# Tuning a minibinder against an epimerase

The target is a dTDP-4-dehydrorhamnose 3,5-epimerase family protein from Elioraea tepidiphila.

Target sequence: MTLSFHATSVPGVLVATGPGGADGGPEPIYAAGDAPPTLRGRLARVELFRLAGQGALRGLYRAPDQVMLRCVQGRVWAVAVDLRAESPAFRRSVGVELTVSGPGLVVPAGCAHGFVALAERTTVLRFAAAEASGSGLRWDDPALAVAWPVTSVMVAPEERAFPGFVAPG

Starting binder sequence: RTLLEVLRARLAGEPIEIEDLTLESVDDDGDLVLTAEFDDGSAFRLVGRPRPEPDDDDPDVQVIDFRLAALLRGNPRFRLDD

A model of the two together, with the target as the first chain:
Amino acid sequence: MTLSFHATSVPGVLVATGPGGADGGPEPIYAAGDAPPTLRGRLARVELFRLAGQGALRGLYRAPDQVMLRCVQGRVWAVAVDLRAESPAFRRSVGVELTVSGPGLVVPAGCAHGFVALAERTTVLRFAAAEASGSGLRWDDPALAVAWPVTSVMVAPEERAFPGFVAPG
Amino acid sequence: RTLLEVLRARLAGEPIEIEDLTLESVDDDGDLVLTAEFDDGSAFRLVGRPRPEPDDDDPDVQVIDFRLAALLRGNPRFRLDD
């Protein structure tokens, strides 16, 4: 099985697509053949996110290392936001719909990520490096201006307390 | 217990990398079945289970603990611990 990795407008943020295993067969998560060298061996910790309803939003999260997001139930809109001060895409974001048979999203260190449920029962797997002491940013920070394709969101208490983005000086 | 810990215990420090990781199934309880293939040609079936308690204070997030369930191909020096 092979995955293809496709560049986005944010450097290092990649969309991973499988070779047409959409009919309920095994789904490739990772394939080194087409993967960037920095992705290999970095899928050590797996976290399962249960999104209770349409509009349930998680993020934004600043992981200290890269992450990969896969939707395994329902539908989710996943975003990556470039927070690397020297990036040509600084403060830009990309969004991708993730579904069970759809793509995955790779988000490198220095970017924030988040996702919002587009279906009533949505489950997301986050693959990450081992120990990660992440931090949070407001999902609705006007300086980042992330475009979420929902009119109403449900945000967990801890994420409502996330700070706004402070640009490095 | 993490995916990396299970995979590294398999190798006893040998310099191999994961070549393919395939999600075979996920059930309503969040139990996972994965197949891991390595660049030495070996392949393993892994079972992942969400920890019973949510991670930290986040009731909707669970860390998945993995164990080796089966050797599918190869002749690895692997310890089958829980």

Every structure and binding outcome here is a computed prediction, not a measurement.

## 1. Glu17Pro and Leu21Met

Honestly, the binder's Glu17Pro/Leu21Met mutant looks like a big step backward in predicted binding. No reliable complex emerges. In the starting design, loop residue Glu17 only grazes target Arg40 and Gly41, whereas Leu21, in the first strand, makes backbone hydrogen bonds with target Ile29 and Tyr30 and rests against Ile29. Flexible methionine may support that pairing poorly, or proline may distort the loop. The starting sequence remains the working design.

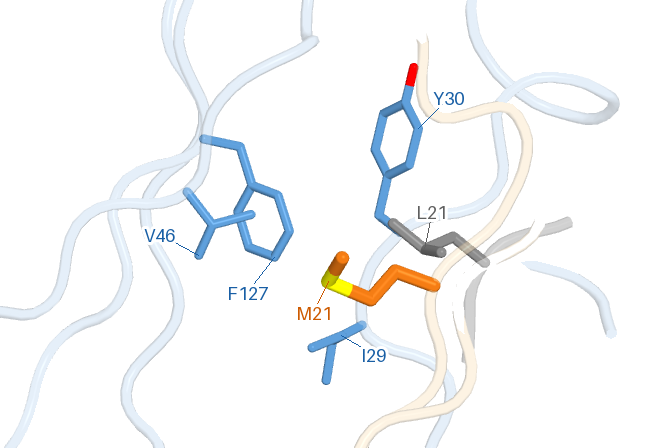
Leu21Met beside target Ile29, Tyr30, Val46 and Phe127, with the old side chain gray, the new one orange and target residues blue. In every panel, a dashed line is a polar contact in that particular model; the text counts only contacts that most of the models share.

## 2. Asp20Arg and Gln62Phe

With Asp20Arg and Gln62Phe, predicted affinity is diminished versus the working design. Asp20 lies against target Ala31, while arginine only brushes Met1, Tyr30 and Ala31. In the binder's fourth strand, Phe62 keeps the backbone bond to target Leu48 but trades glutamine's hydrogen bond to Arg50 for packing. Either change could carry the cost, and the pair is dropped.

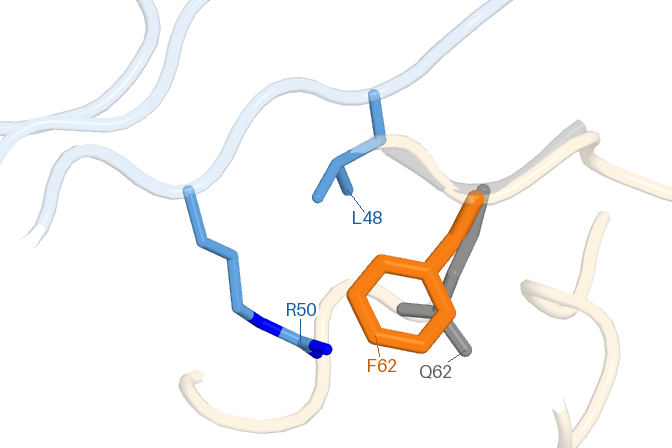
Gln62Phe beside target Leu48 and Arg50.

## 3. Leu21Arg and Glu24Gln

For the Leu21Arg/Glu24Gln variant, the predicted strength of binding shrinks sharply. The model cannot place this binder with confidence. Glu24, which leans on target Pro26, changes little in shape, but arginine brings a charge where Leu21 meets hydrophobic target Ile29. That mismatch is the likelier culprit. Neither mutation is kept.

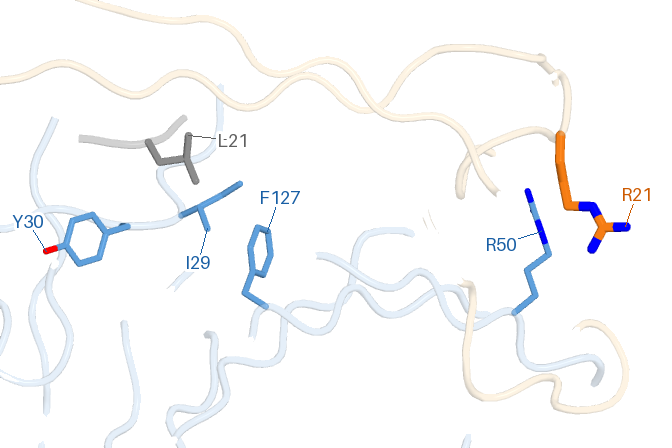
Leu21Arg, overlaid on the earlier design's pose, with target Ile29, Tyr30, Arg50 and Phe127.

## 4. Leu3Phe, Leu4Ala and Leu23Asp

The Leu3Phe/Leu4Ala/Leu23Asp mutant looks far weaker in the prediction and is discarded. It has no dependable pose. Leu3 and Leu4, in the first helix, normally pack against and backbone-bond to target Ala44. Leu23 pairs with target Glu27 and touches Ile29. Aspartate is a poor strand former and a poor neighbor for isoleucine, though the helix mutations may also contribute.

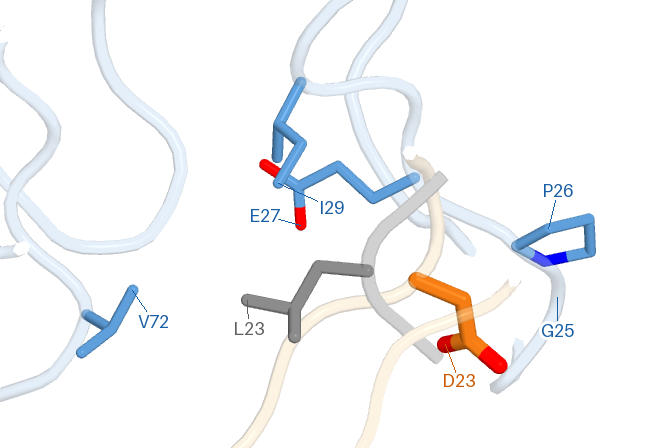
Leu23Asp among target Gly25, Pro26, Glu27, Ile29 and Val72.

## 5. Leu4Ile and Leu21Phe

Leu4Ile with Leu21Phe leaves modelled affinity greatly diminished. Without a credible complex, we have only the old contacts to reason from: Leu4 on target Ala44, and Leu21 on target Ile29. Both replacements are hydrophobic, which suggests that shape matters too. The working design stands.

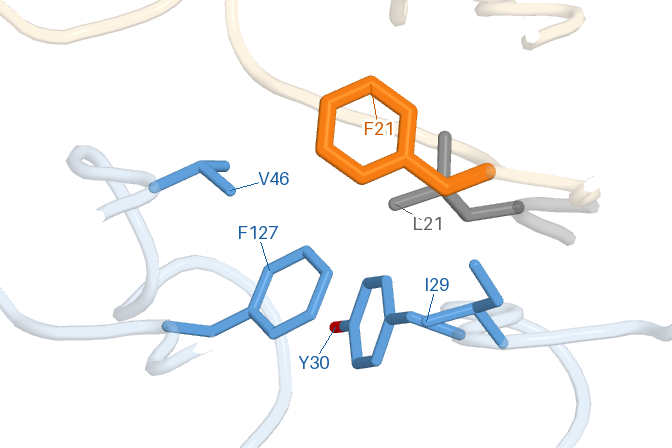
Leu21Phe near target Ile29, Tyr30, Val46 and Phe127.

## 6. Glu17Leu and Leu21Phe

For the Glu17Leu/Leu21Phe variant, expected binding falls steeply. Again the binding mode is unresolved, and the pair is dropped. Glu17 has little contact to lose at this stage, so suspicion falls on the recurring phenylalanine, whose rigid ring may not fit against target Ile29.

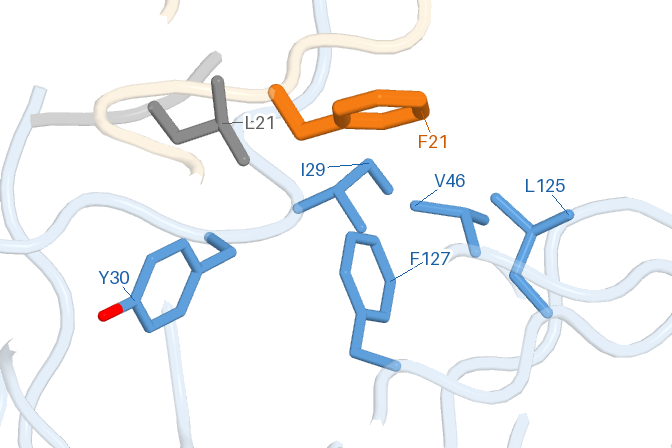
Leu21Phe with target Ile29, Tyr30, Val46, Leu125 and Phe127.

## 7. Leu4Thr, Asp56Thr and Gln62Phe

Honestly, the Leu4Thr/Asp56Thr/Gln62Phe mutant looks like an improvement in predicted binding. Thr4 gives up most of leucine's contact with target Ala44. Loop residue Asp56 has no stable partner, whereas Thr56 hydrogen-bonds to target Glu158, a carboxylate that suits a hydroxyl better than another acid. Phe62 keeps its backbone bond and now lies against both target Leu48 and Arg50.

Elsewhere, binder Glu53 gains a salt bridge to target Arg45, despite nearing acidic Glu47, and binder Asp60 settles against Arg50. Gln62Phe also appears in candidate 2, so it cannot simply take the credit. All three mutations enter the working design.

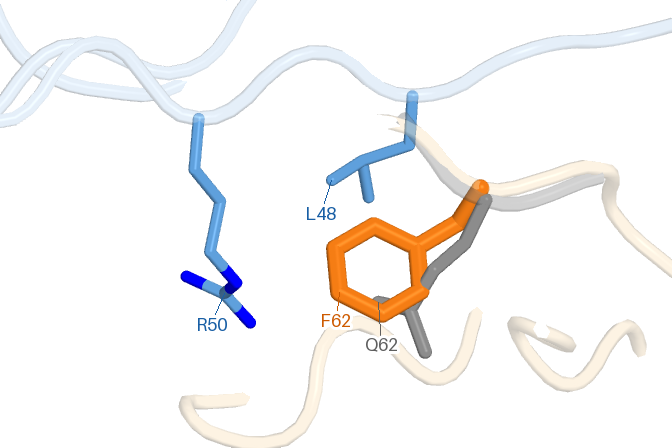
Gln62Phe with target Leu48 and Arg50.

## 8. Leu3Phe and Leu21Phe

With Leu3Phe and Leu21Phe, predicted affinity drops far below that of the working design. No trustworthy pose is found. Phe3 might crowd target Ala44, but Phe21, facing target Ile29, has now fared badly with three different partner mutations, making it the simpler explanation. Both leucines stay.

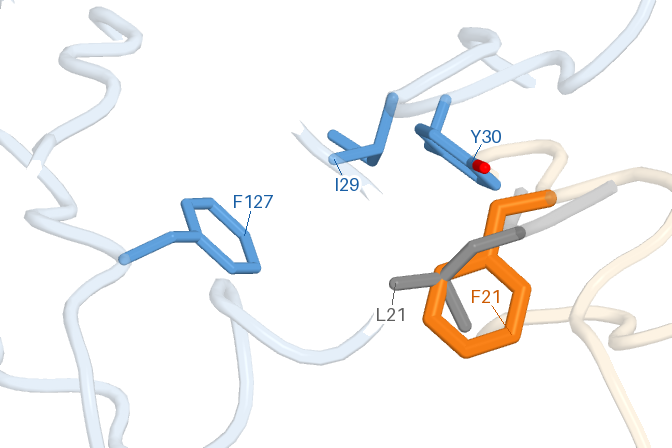
Leu21Phe, overlaid on the earlier design's pose, with target Ile29, Tyr30 and Phe127.

## 9. Val26Ile and Leu32Val

For the Val26Ile/Leu32Val variant, the computed strength of binding grows. Ile26, in the first strand, preserves valine's contact with target Val72, while the shorter Val32, in the second, loses leucine's contact with target Leu125. Enlarging one side chain and trimming another may improve the fit to this hydrophobic patch.

Binder Glu19 and Asp39 also gain salt bridges to target Arg40, and Thr2 meets target Ala130 as Leu3 stops packing on target Ala44. Both mutations are carried forward.

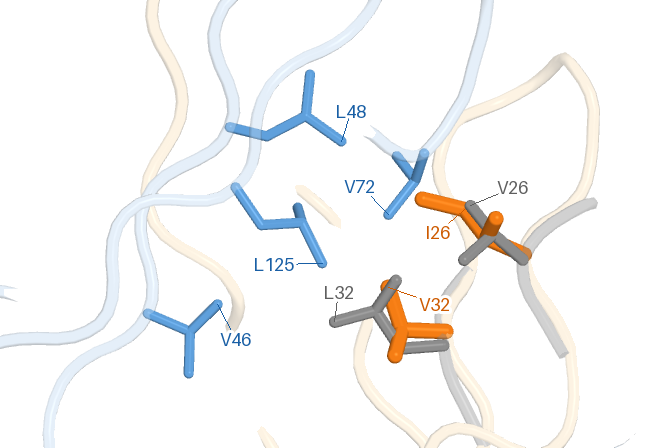
Val26Ile and Leu32Val with target Val46, Leu48, Val72 and Leu125.

## 10. Asp20Arg and Val47Asp

The Asp20Arg/Val47Asp mutant looks like a step forward in the prediction, and becomes the working design. Local contacts do not explain why: position 20 only skims target Tyr30 and Ala31 either way, and position 47, in the third strand, has no lasting target contact.

The change shows up in a binder loop. Ile18 leaves target Tyr30 to pack against and backbone-bond to Gly41, and Glu17 replaces Glu19 in bridging to target Arg40. Binder Thr2 loses target Ala130. The loop's new seating may account for the gain.

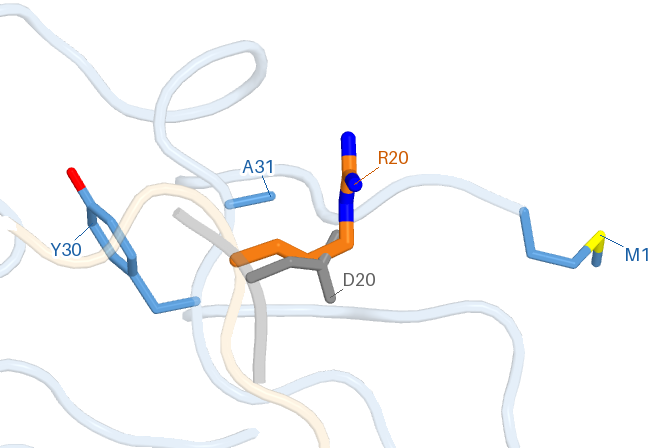
Asp20Arg beside target Met1, Tyr30 and Ala31.

## 11. Glu5Tyr, Glu24Trp and Asp58Phe

Glu5Tyr, Glu24Trp and Asp58Phe together leave predicted affinity much diminished. Helix position 5 remains out of contact, and Trp24 rests on target Pro26 as glutamate does. Binder Phe58 gives up aspartate's salt bridge to target Arg58 and instead meets target Tyr61 and Phe162. Binder Ile18 also slips from target Gly41 and Leu43 back to Tyr30. The new aromatic packing apparently cannot offset these losses, and the candidate is dropped.

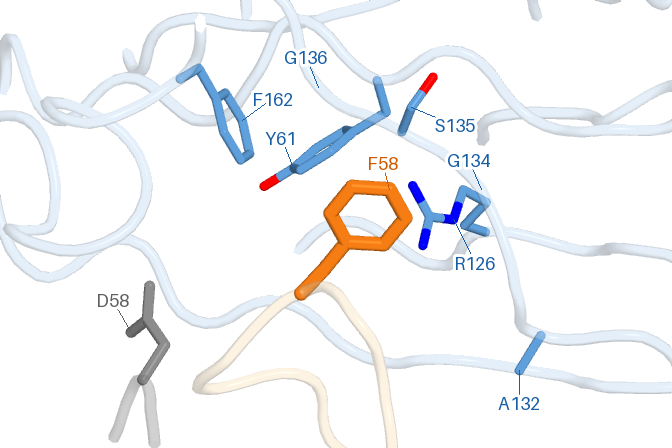
Asp58Phe, with the old binder overlaid on the new pose, near target residues including Tyr61, Arg126 and Phe162.

## 12. Leu7Ile and Leu11Phe

For the Leu7Ile/Leu11Phe variant, the predicted strength of binding persists, roughly unchanged. Neither helix position 7 nor loop position 11 steadily touches the target, before or after, which probably explains the tolerance. Binder Thr4 picks up packing with target Ala44, to no evident benefit. The working design stays.

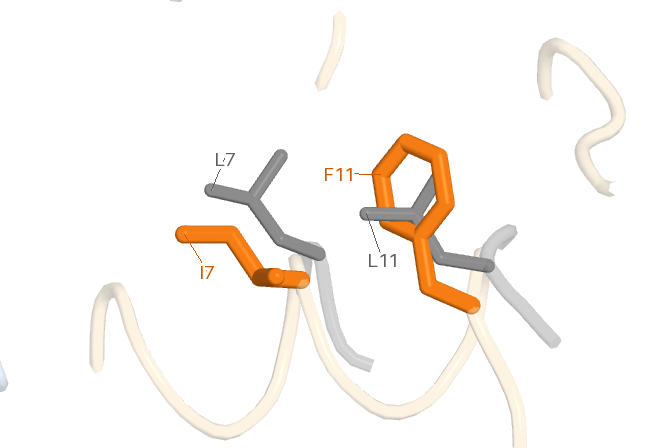
Leu7Ile and Leu11Phe, with no target residue near enough to draw.

## 13. Leu7Ile and Pro76Glu

Honestly, the Leu7Ile/Pro76Glu mutant looks like a wash in the model. Position 7 again makes no sustained target contact, and neither does loop position 76, as proline or glutamate. The added charge seems to have no partner to attract or repel. Neither mutation is adopted.

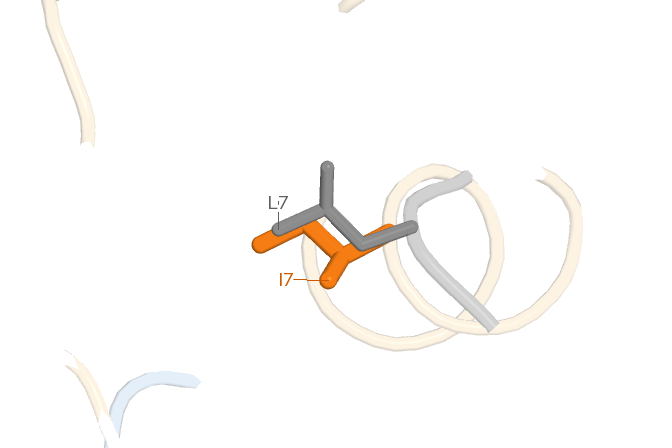
Leu7Ile, with no target residue close enough to show.

## 14. Glu53Asp and Ile64Met

With Glu53Asp and Ile64Met, computed affinity is sharply diminished. Asp53 keeps the salt bridge to target Arg45 and stays near Glu47. Met64, in the fourth strand, retains its backbone bond and packing with target Val46 but loses Leu48. Branched isoleucine favors strands and may span those residues better.

Binder Glu17 and Ile18 also release target Arg40 and Gly41, while Ile18 and Leu21 gain packing with target Tyr30, and Leu23 with target Val72. The pair is set aside.

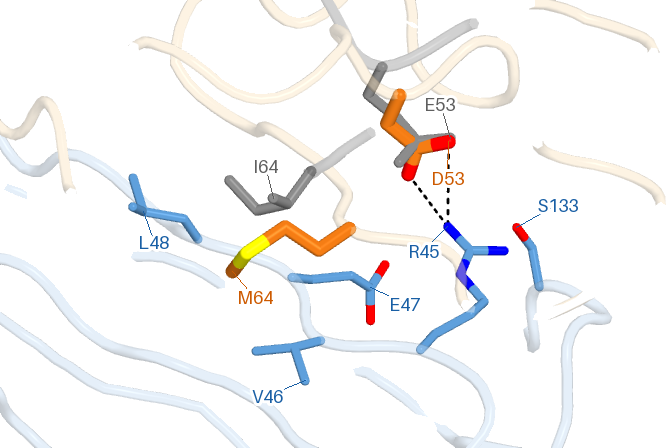
Ile64Met and Glu53Asp with target Arg45, Val46, Glu47, Leu48 and Ser133.

## 15. Glu17Arg and Asp60Arg

For the Glu17Arg/Asp60Arg variant, expected binding shrinks greatly. Arg17 loses glutamate's salt bridge to target Arg40. In another loop, Arg60 abandons aspartate's backbone bond and packing with target Arg50. It bridges to target Glu158 and Glu159 instead, but sits near the like charge of target Arg58.

Binder Ile18 again retreats from target Gly41 to Tyr30, and Leu21 loses its packing on target Ile29. Fresh salt bridges seem poor compensation for a disturbed interface. Neither reversal is kept.

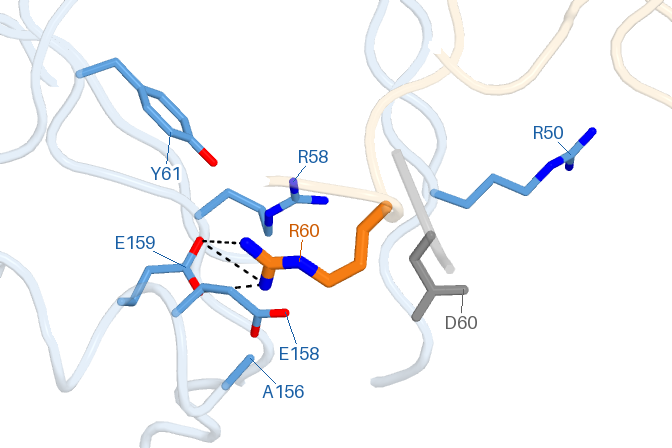
Asp60Arg among target residues including Arg50, Arg58, Glu158 and Glu159.

## 16. Glu17Arg and Glu19Tyr

The Glu17Arg/Glu19Tyr mutant looks like a major setback for predicted binding. Its placement is too uncertain to read new contacts. Arg17 again replaces the acid paired with target Arg40, and Tyr19 removes another nearby acid, one whose backbone bonds to target Ala32. Lost charge complementarity is a plausible cause. Both glutamates remain.

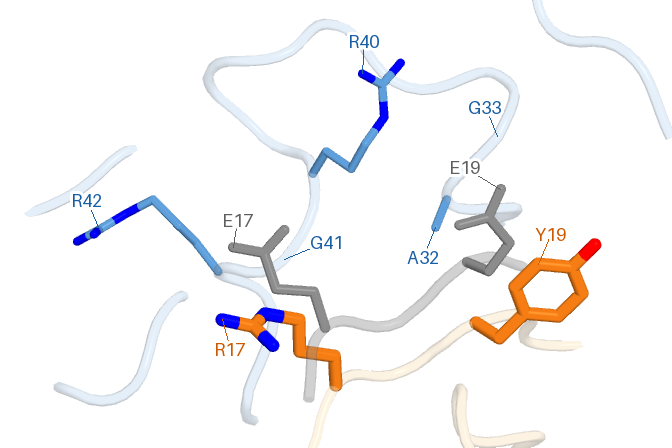
Glu19Tyr and Glu17Arg with target Ala32, Gly33, Arg40, Gly41 and Arg42.

## 17. Arg20Lys and Glu24Val

With Arg20Lys and Glu24Val, predicted affinity is about the same as the working design's. Lys20 grazes target Tyr30 and Ala31 much as arginine does. Val24 loosens the contact with target Pro26, while binder Thr4 gains packing with target Ala44. These strand side chains appear to contribute little, and the working design is unchanged.

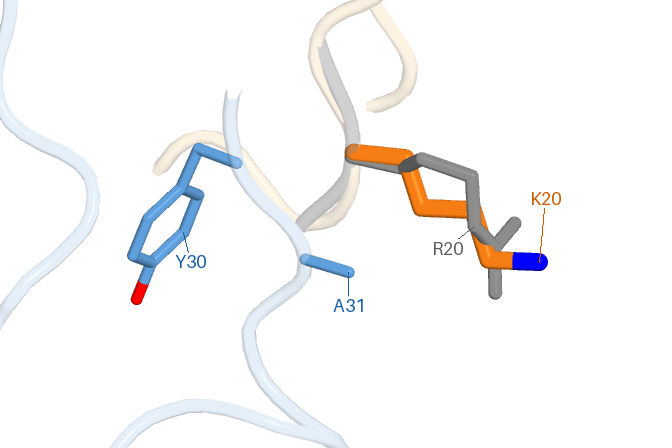
Arg20Lys beside target Tyr30 and Ala31.

## What the predictions favor

The best design is candidate 10, carrying Leu4Thr, Asp20Arg, Val26Ile, Leu32Val, Val47Asp, Asp56Thr and Gln62Phe. It is predicted to bind far better than the start, with a confidently modelled interface.

Final binder sequence: RTLTEVLRARLAGEPIEIERLTLESIDDDGDVVLTAEFDDGSAFRLDGRPRPEPDTDDPDVFVIDFRLAALLRGNPRFRLDD

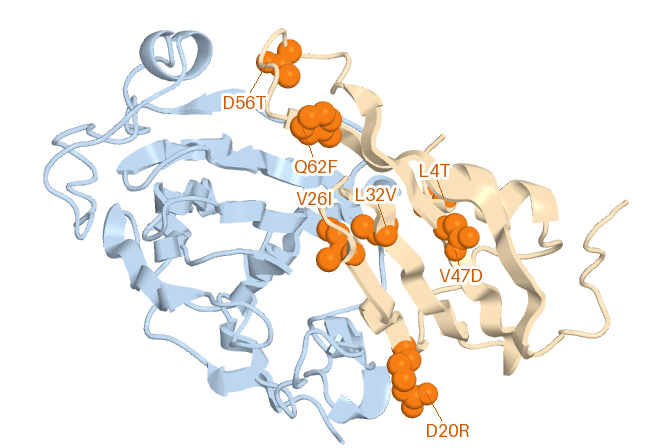
The final complex, with the target pale blue, the binder pale orange and side chains that differ from the start as orange spheres.

The predictions favor backbone pairing along two target strands, supported by well-fitted hydrophobic side chains. On one, binder Leu21 and Leu23 pair with target Glu27, Ile29 and Tyr30, and together with Ile26 they cover target Ile29, Val72, Leu125 and Phe127. On the other, binder Phe62, Ile64 and Phe66 cover target Val46 and Leu48, with Phe62 also reaching Arg50.

Around this core, the favored design sets binder acids Glu17, Glu53 and Asp58 against target Arg40, Arg45 and Arg58, respectively. Binder Asp60 holds target Arg50, Thr56 offers a hydroxyl to target Glu158, and Ile18 sits on target Gly41 and Leu43. Binder positions 7, 11 and 76 appear tolerant.

Since no mutation is tested alone, the cautions are inferences. Above all, the predictions argue against replacing binder Leu21, where methionine, arginine and phenylalanine all accompany large losses. They also disfavor aspartate at binder position 23, methionine at 64, phenylalanine at 58, arginine at 17 or 60, and changes that pull Ile18 away from target Gly41.